# Side-chain replacements in a minibinder against CurC

The target was polyketide synthase CurC from Streptomyces cyaneus.

Target sequence: MDKMRPRVVDVKEIEPNRKRGGDLRTLLTPVTVGATSGFMGLAIMRPGERISEHYHPYSEEFVYVVEGRLEVDLDGETFPLRADQGLMIPIDMRHRFRNVGDEEARMVFHLSPLAPKPSLGHVDTEAPAISDDVKAYPLVQEESGRPERPGVLS

Starting minibinder: RPYVIGTAGMTEEQRQELLDRLVARARLLISRAAKEDDEHAAEMREVMTAQAFSYFGNDPARFNEFLRRIE

A model of the two together, with the target as the first chain:
């Protein structure tokens, strides 16, 4: 097997995911770079935006705040989270992020290990947040896709 | 830099605590994956075993204990 050449991914190459609110972009994933251990991305939130409450049944989530002032709700308890702070969210812990500052907030998130397939990677616990500036997308069930085969993620 | 992390610098108590946490997580995730199907459970077992090996690859007694406890 040839050695994998590194691939740099620019956030501009990634389409926003706004299903839970904000602007979430997964940069380093099995699809983009052949990742096998987890994935990493960037969450961008305008003032007043939130990322709706959810949890991850297979993954720990590591967060680092690059810029801004946030609050995070962890199983219903609220904590401040600001630039240069980090947080690890355990498997099954419900969490919600809010930008409580006056400027854009940016945070890196990394989840590991990978769920067996993407549809098992998260469970929403409230209606998705949709900012006033983004058209609402109906939630379409895409989970009827083909089952993943052994070795696809590795 | 990637290396077998090993457990250099840990006390024996810390090594046992790490092992117990890895076993607990592996059992949880393998069991959840098995509810989807046996192939997902097998994939998860491989992932969790590789992770345990990165810590205990040079500690056969603890690595074998991990394998036994996730059967």
């Amino acid at each position: 097997m040839d050695k994998m050449r590194p691939r740099v991914v620019d956030v501009k190459e990634i389409e926003p995911n706004r299903k839970r609110g904000g602007d979430l972009r997964t940069l380093l994933t099995p699809v983009t770079v052949g990742a096998t251990s987890g994935f990493m991305g960037l969450a961008i939130m305008r003032p007043g935006e939130r990322i709706s409450e959810h949890y991850h049944p297979y993954s720990e989530e590591f967060v680092y705040v690059v810029e801004g002032r946030l609050e995070v709700d962890l199983d219903g308890e609220t904590f401040p989270l600001r630039a240069d702070q980090g947080l690890m969210i355990p498997i099954d812990m419900r969490h919600r992020f809010r930008n409580v500052g006056d400027e854009e907030a940016r945070m890196v998130f990394h989840l590991s290990p990978l769920a067996p397939k993407p549809s098992l990677g998260h469970v929403d616990t409230e209606a998705p947040a949709i900012s006033d500036d983004v058209k609402a997308y109906p939630l379409v069930q895409e989970e009827s896709g083909r089952p993943e085969r052994p070795g696809v993620l590795s | 830099r990637p290396y077998v992390i090993g457990t250099a610098g840990m006390t024996e108590e810390q090594r046992q605590e790490l092992l117990d946490r890895l076993v607990a997580r592996a059992r949880l995730l393998i069991s959840r994956a098995a509810k989807e199907d046996d192939e997902h459970a097998a994939e998860m077992r491989e992932v969790m075993t590789a992770q345990a090996f990165s810590y205990f690859g040079n500690d056969p007694a603890r690595f074998n204990e991990f394998l036994r406890r996730i059967e």

All structures and binding effects described here were computed, not measured.

## The ends of the helices and the target's Y58 loop

In the first trial, A24R/E36A on binder helix 1 lowered the predicted affinity. Binder E36 had rested against target L120, which the alanine hardly reached, while position 24 made no lasting contact as either residue. Lost packing was the likelier cause, though the replacements were not separated. A new hydrogen bond from the backbone of binder E43 to target R146 did not compensate, and the starting sequence remained the working design.

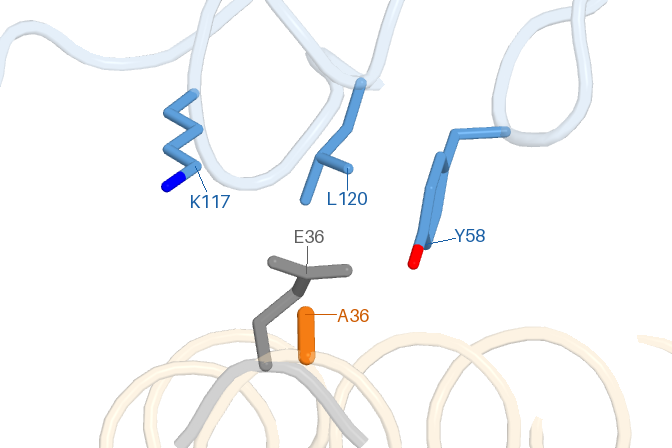
E36A near target Y58, K117 and L120, with the old side chain gray, the new one orange and target residues blue. Only one of the repeated predictions is pictured each time, with dashes for its possible hydrogen bonds; some don't hold up in repeat predictions, and the text doesn't count them.

Following E39F, on helix 2, the binder was predicted to bind about as strongly as before. The glutamate had no stable partner, whereas the phenylalanine lay against target R149, and binder E36 gained a salt bridge to target K117. These extra contacts brought no evident benefit, and the replacement was not kept.

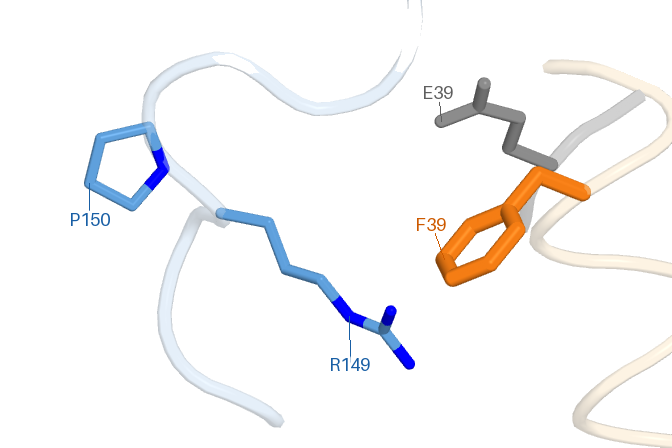
E39F beside target R149 and P150.

The R32H variant showed greatly reduced binding in the model. From helix 1, R32 had formed a salt bridge with target D92, hydrogen-bonded to the backbone of target P57, and both packed and hydrogen-bonded with target Y58. Histidine is shorter and mostly neutral, so it probably could not span these loop residues. The variant could not be placed reliably on the target, and the arginine stayed.

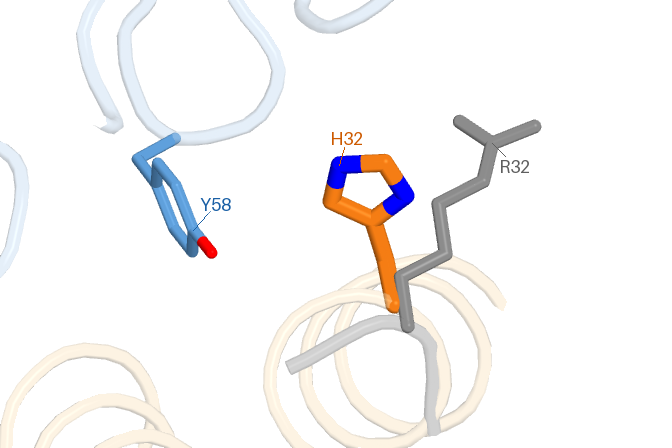
R32H with target Y58, the old binder overlaid on the new pose.

## Helix 2 and the target's L114 loop

Introducing E43I/V47R raised predicted binding, and this became the working design. Binder V47 had only grazed target P113, but the arginine reached along target L114 and hydrogen-bonded to the backbone of L114 and A115. Exposed loop carbonyls are good partners for a long hydrogen-bond donor. Binder I43, like the glutamate before it, only brushed target P116, so the contacts pointed toward R47 without isolating its effect.

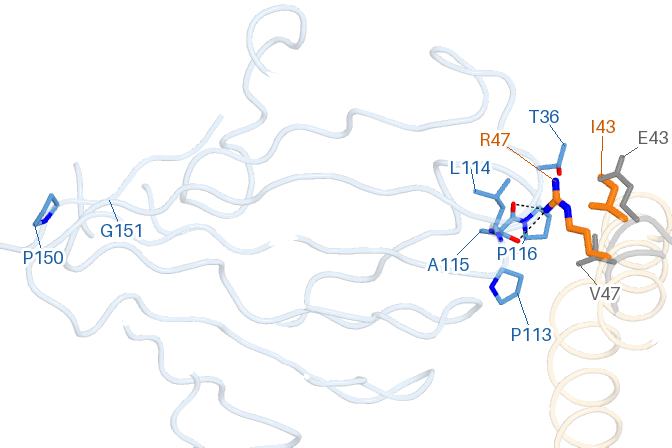
E43I/V47R along target P113, L114, A115 and P116.

## The surface around target Y58, I91 and P113

Incorporating R25V/L29I/E36F into helix 1 reduced computed affinity, and the set was dropped. Binder V25 lost the arginine's salt bridge to target E60 and most of its contact with target I91. Binder I29 kept target Y58 but also let go of I91, while F36 still met target L120. The two β-branched side chains may have covered the hydrophobic I91 less well than their predecessors.

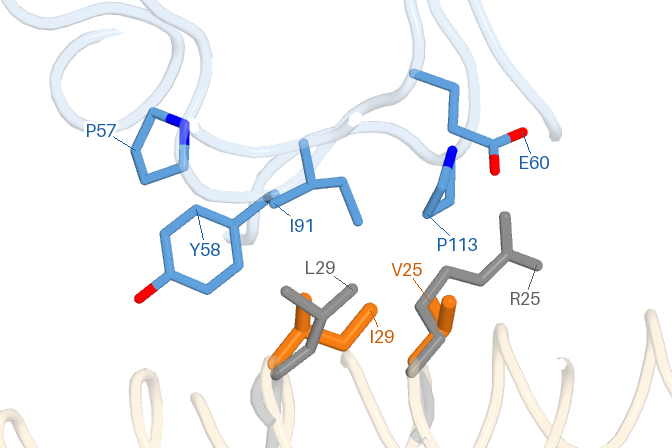
R25V and L29I near target Y58, E60 and I91.

For R32Y/M44L/R47L, the model expected binding to fall sharply. Both binder arginines had donated hydrogen bonds to the target backbone, and the flexible M44 had lain against target Y58 and P116. Tyrosine cannot supply the charge at 32, nor leucine the side-chain hydrogen bonds at 47. No trustworthy pose emerged to show which loss mattered, and the working design stood.

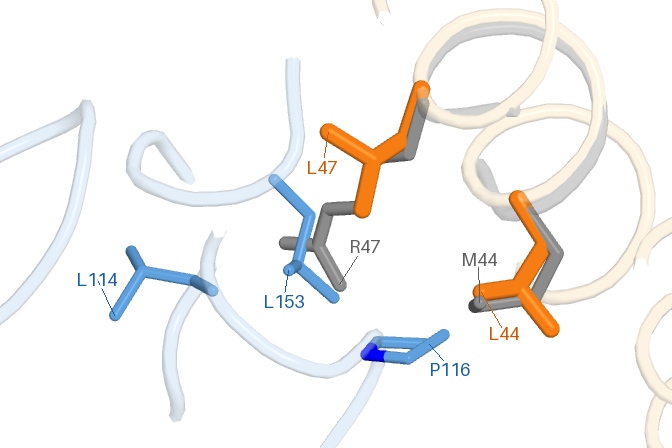
M44L and R47L with target L114, P116 and L153, the old binder overlaid on the new pose.

In silico, R32M/R47Y/M48W also lowered affinity greatly and was discarded. Methionine kept some of the length of binder R32 without its charge, tyrosine put a rigid ring in place of R47, and tryptophan added bulk where M48 had met target P113. Lost polar bonds or crowding could have been responsible, but the predicted complex was too uncertain to tell.

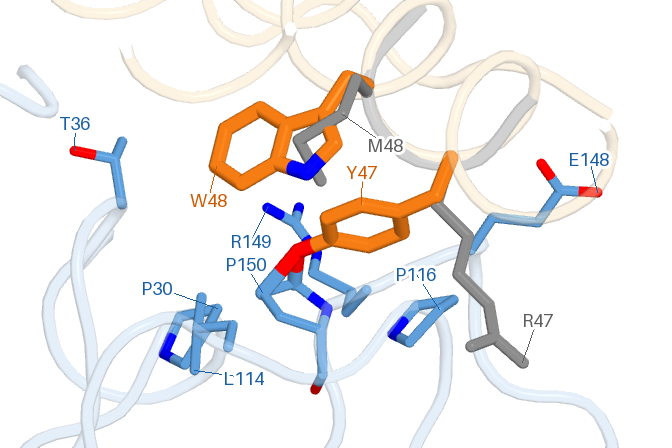
R47Y and M48W with target T36, L114, P116 and R149, the old binder overlaid on the new pose.

Following L29V/M44Y/R47V, the binder was predicted to bind far more weakly, and none of the three was kept. Valine shortened binder L29, which had touched target Y58 and I91, and tyrosine enlarged position 44 beside the same Y58. The starting design had bound in the model with V47, so that reversion alone seemed unlikely to explain why no dependable binding mode was found.

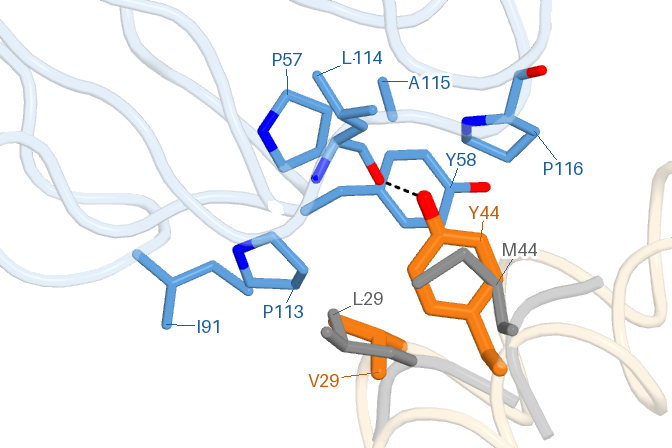
L29V and M44Y around target Y58, I91, P113 and P116.

The R32K/A33F/R47K variant showed much poorer modelled binding and was likewise set aside. The lysines preserved the positive charges but lacked arginine's broad, planar array of donors. Binder A33 had sat directly against target Y58, where a phenylalanine may not have fitted. Without a reliable pose, both explanations remained conjecture.

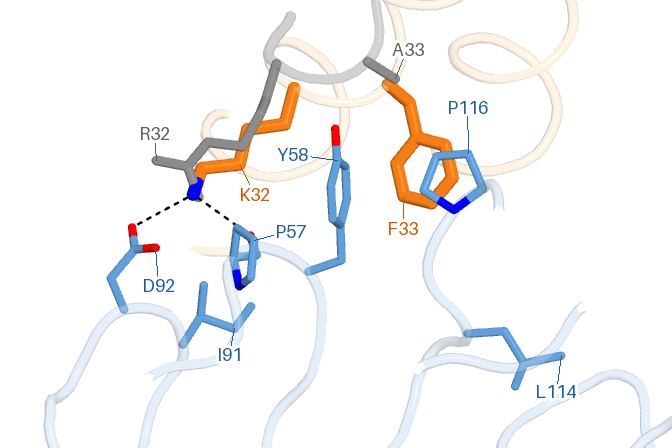
R32K and A33F near target P57, Y58 and D92.

Introducing R25Q/A41G/Q51R raised predicted binding slightly, and all three entered the working design. Binder Q25 gave up the salt bridge to target E60 but, unlike the earlier valine, stayed against target I91. On helix 2, R51 gained a hydrogen bond to target S112 and packing with P113, where the glutamine had made no lasting contact. Position 41 had no partner before or after. The new contacts may have just outweighed the lost salt bridge.

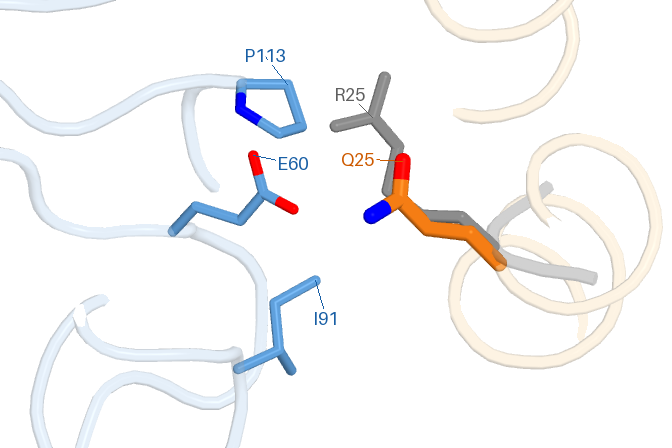
R25Q near target E60, I91 and P113.

## Beside target P116 and Y58

Incorporating H40L boosted computed affinity, and the leucine was carried forward. It lay against target P116 and K117, as the histidine had, and the nearby binder I43 now settled onto P116 too. As the only replacement, it could take the credit. An aliphatic side chain probably suited the proline ring and the lysine's methylenes better than a polar imidazole did.

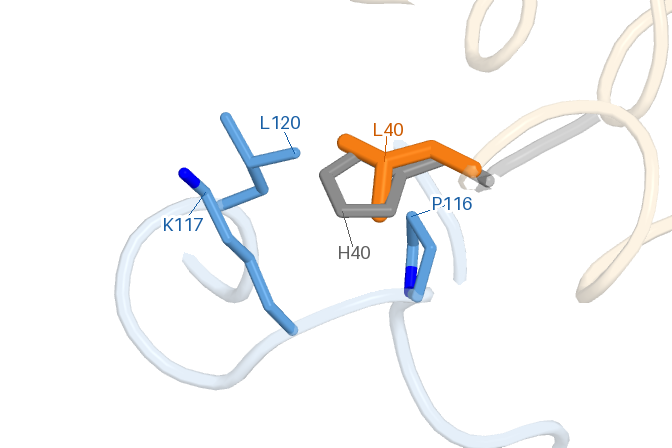
H40L beside target P116, K117 and L120.

For A33G, the model expected binding to fall, so the alanine stayed. Glycine kept the backbone hydrogen bond to target Y58 but had no methyl group to press against it. Binder L29, L40 and R47 also lost their packing with target I91, K117 and L114, respectively. That spread suggested a looser fit overall, perhaps helped by glycine's tendency to destabilize helices.

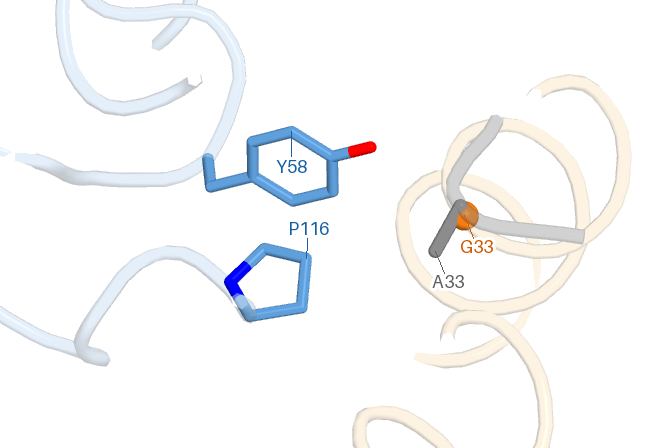
A33G beside target Y58 and P116.

In silico, Q25T/R32K/I43D lowered affinity greatly and was rejected. Binder K32 retained the bond to the target P57 backbone and the salt bridge with target D92, so its contacts did not explain the fall. T25 scarcely reached target I91, and D43 lost target P116, placing a charge near a nonpolar surface. Packing by binder A33, L40 and R47 also thinned, so several losses may have added up.

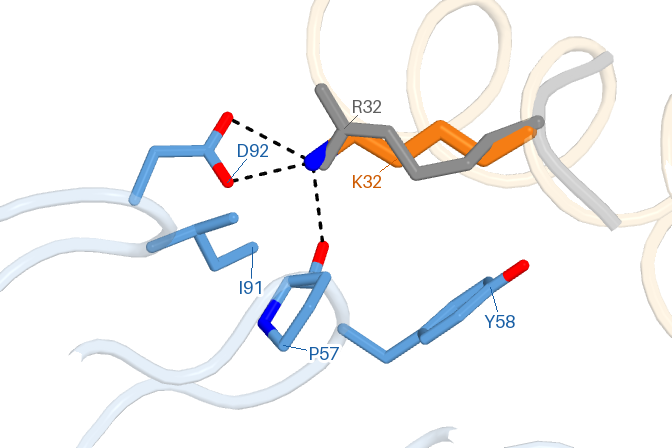
R32K among target P57, Y58, I91 and D92.

Following R32N/I43A/M44R, predicted binding was again far weaker, and the working design was unchanged. Asparagine lacked the reach and charge that binder R32 had offered target D92. Alanine trimmed a side chain that had covered target P116, and R44 brought a charge to where methionine had met the target's Y58 and P116 rings. Any of these could have hurt, and the model gave no credible placement to distinguish them.

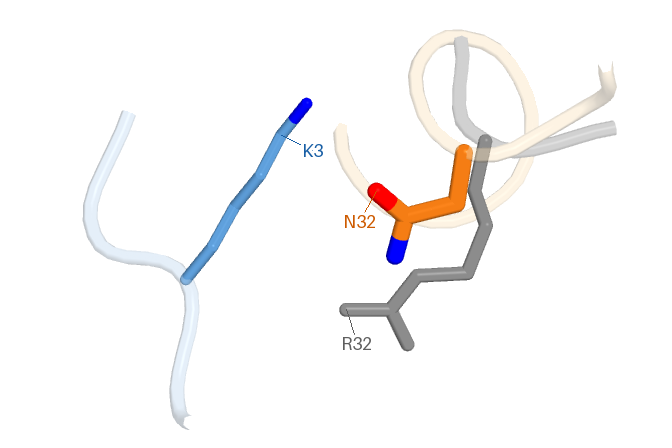
R32N with target K3, the old binder overlaid on the new pose.

## The edges at target L120 and S112

The E36V/D37E variant showed essentially unchanged binding in the model and was not adopted. Binder V36 still leaned on target L120, and position 37, in the loop after helix 1, had no steady partner either way. A few packing contacts elsewhere lapsed without apparent cost. Taken with the earlier alanine, this suggested that position 36 needed enough bulk to reach L120 more than it needed a charge.

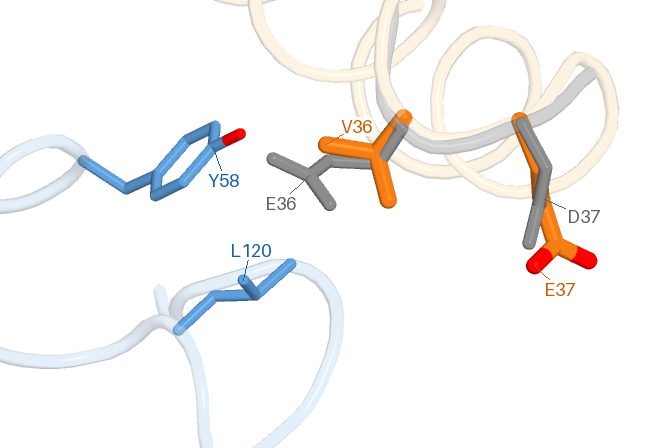
E36V/D37E near target Y58 and L120.

Introducing R47Q/R51N left predicted binding about intact, and the working design kept its arginines. Binder Q47 preserved the packing and backbone hydrogen bond with target L114, though not the bond to A115. N51 lost target S112 and P113, but binder M44 picked up P113, which may have compensated. Positive charge thus appeared dispensable at both positions.

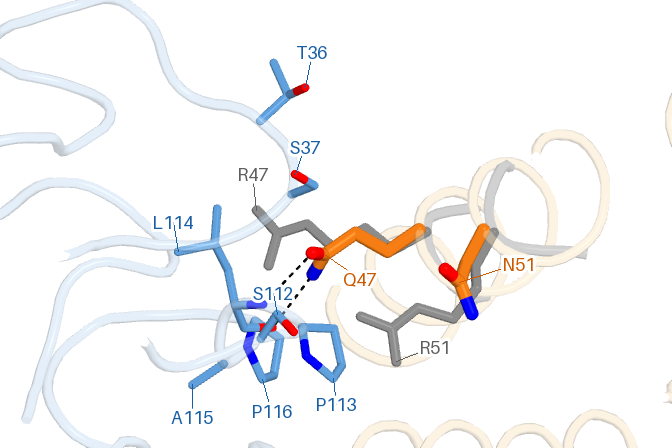
R47Q/R51N along the target stretch from S112 to P116.

## The whole interface

The best design was the one reached with H40L, carrying R25Q/H40L/A41G/E43I/V47R/Q51R. It was predicted to bind far better than the starting design, with moderate confidence in the modelled interface.

Final minibinder: RPYVIGTAGMTEEQRQELLDRLVAQARLLISRAAKEDDELGAIMRERMTARAFSYFGNDPARFNEFLRRIE

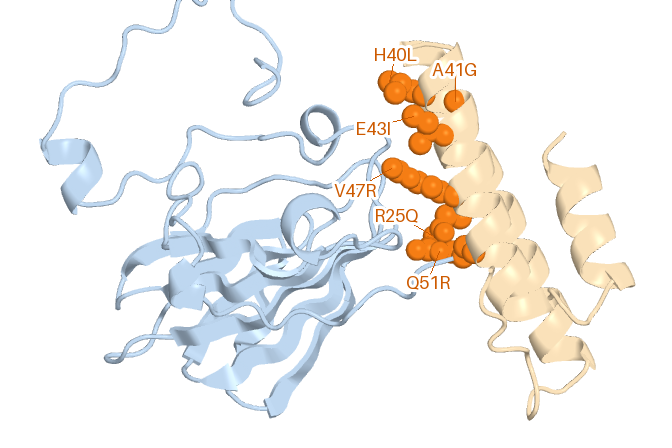
The final complex, with the target pale blue, the binder pale orange and side chains that differ from the start as orange spheres.

On binder helix 1, the predictions favored arginine at 32, linking target P57, Y58 and D92. Every variant without it fared far worse, although only histidine was tested alone. Around it they favored alanine at 33 against target Y58, leucine at 29 and a long side chain at 25 to cover target I91, and enough bulk at 36 to meet target L120.

On helix 2, they favored nonpolar L40, I43 and M44 around target P116, and a long hydrogen-bond donor at 47, arginine or glutamine, for the target L114 backbone. Binder R51 extended the interface to target S112 but appeared optional.

The predictions argued most directly against histidine at 32 and glycine at 33. Less certainly, since these came in combinations, they disfavored β-branched residues at 25 and 29, aromatic bulk at 33, 44 or 48, and charges at 43 and 44.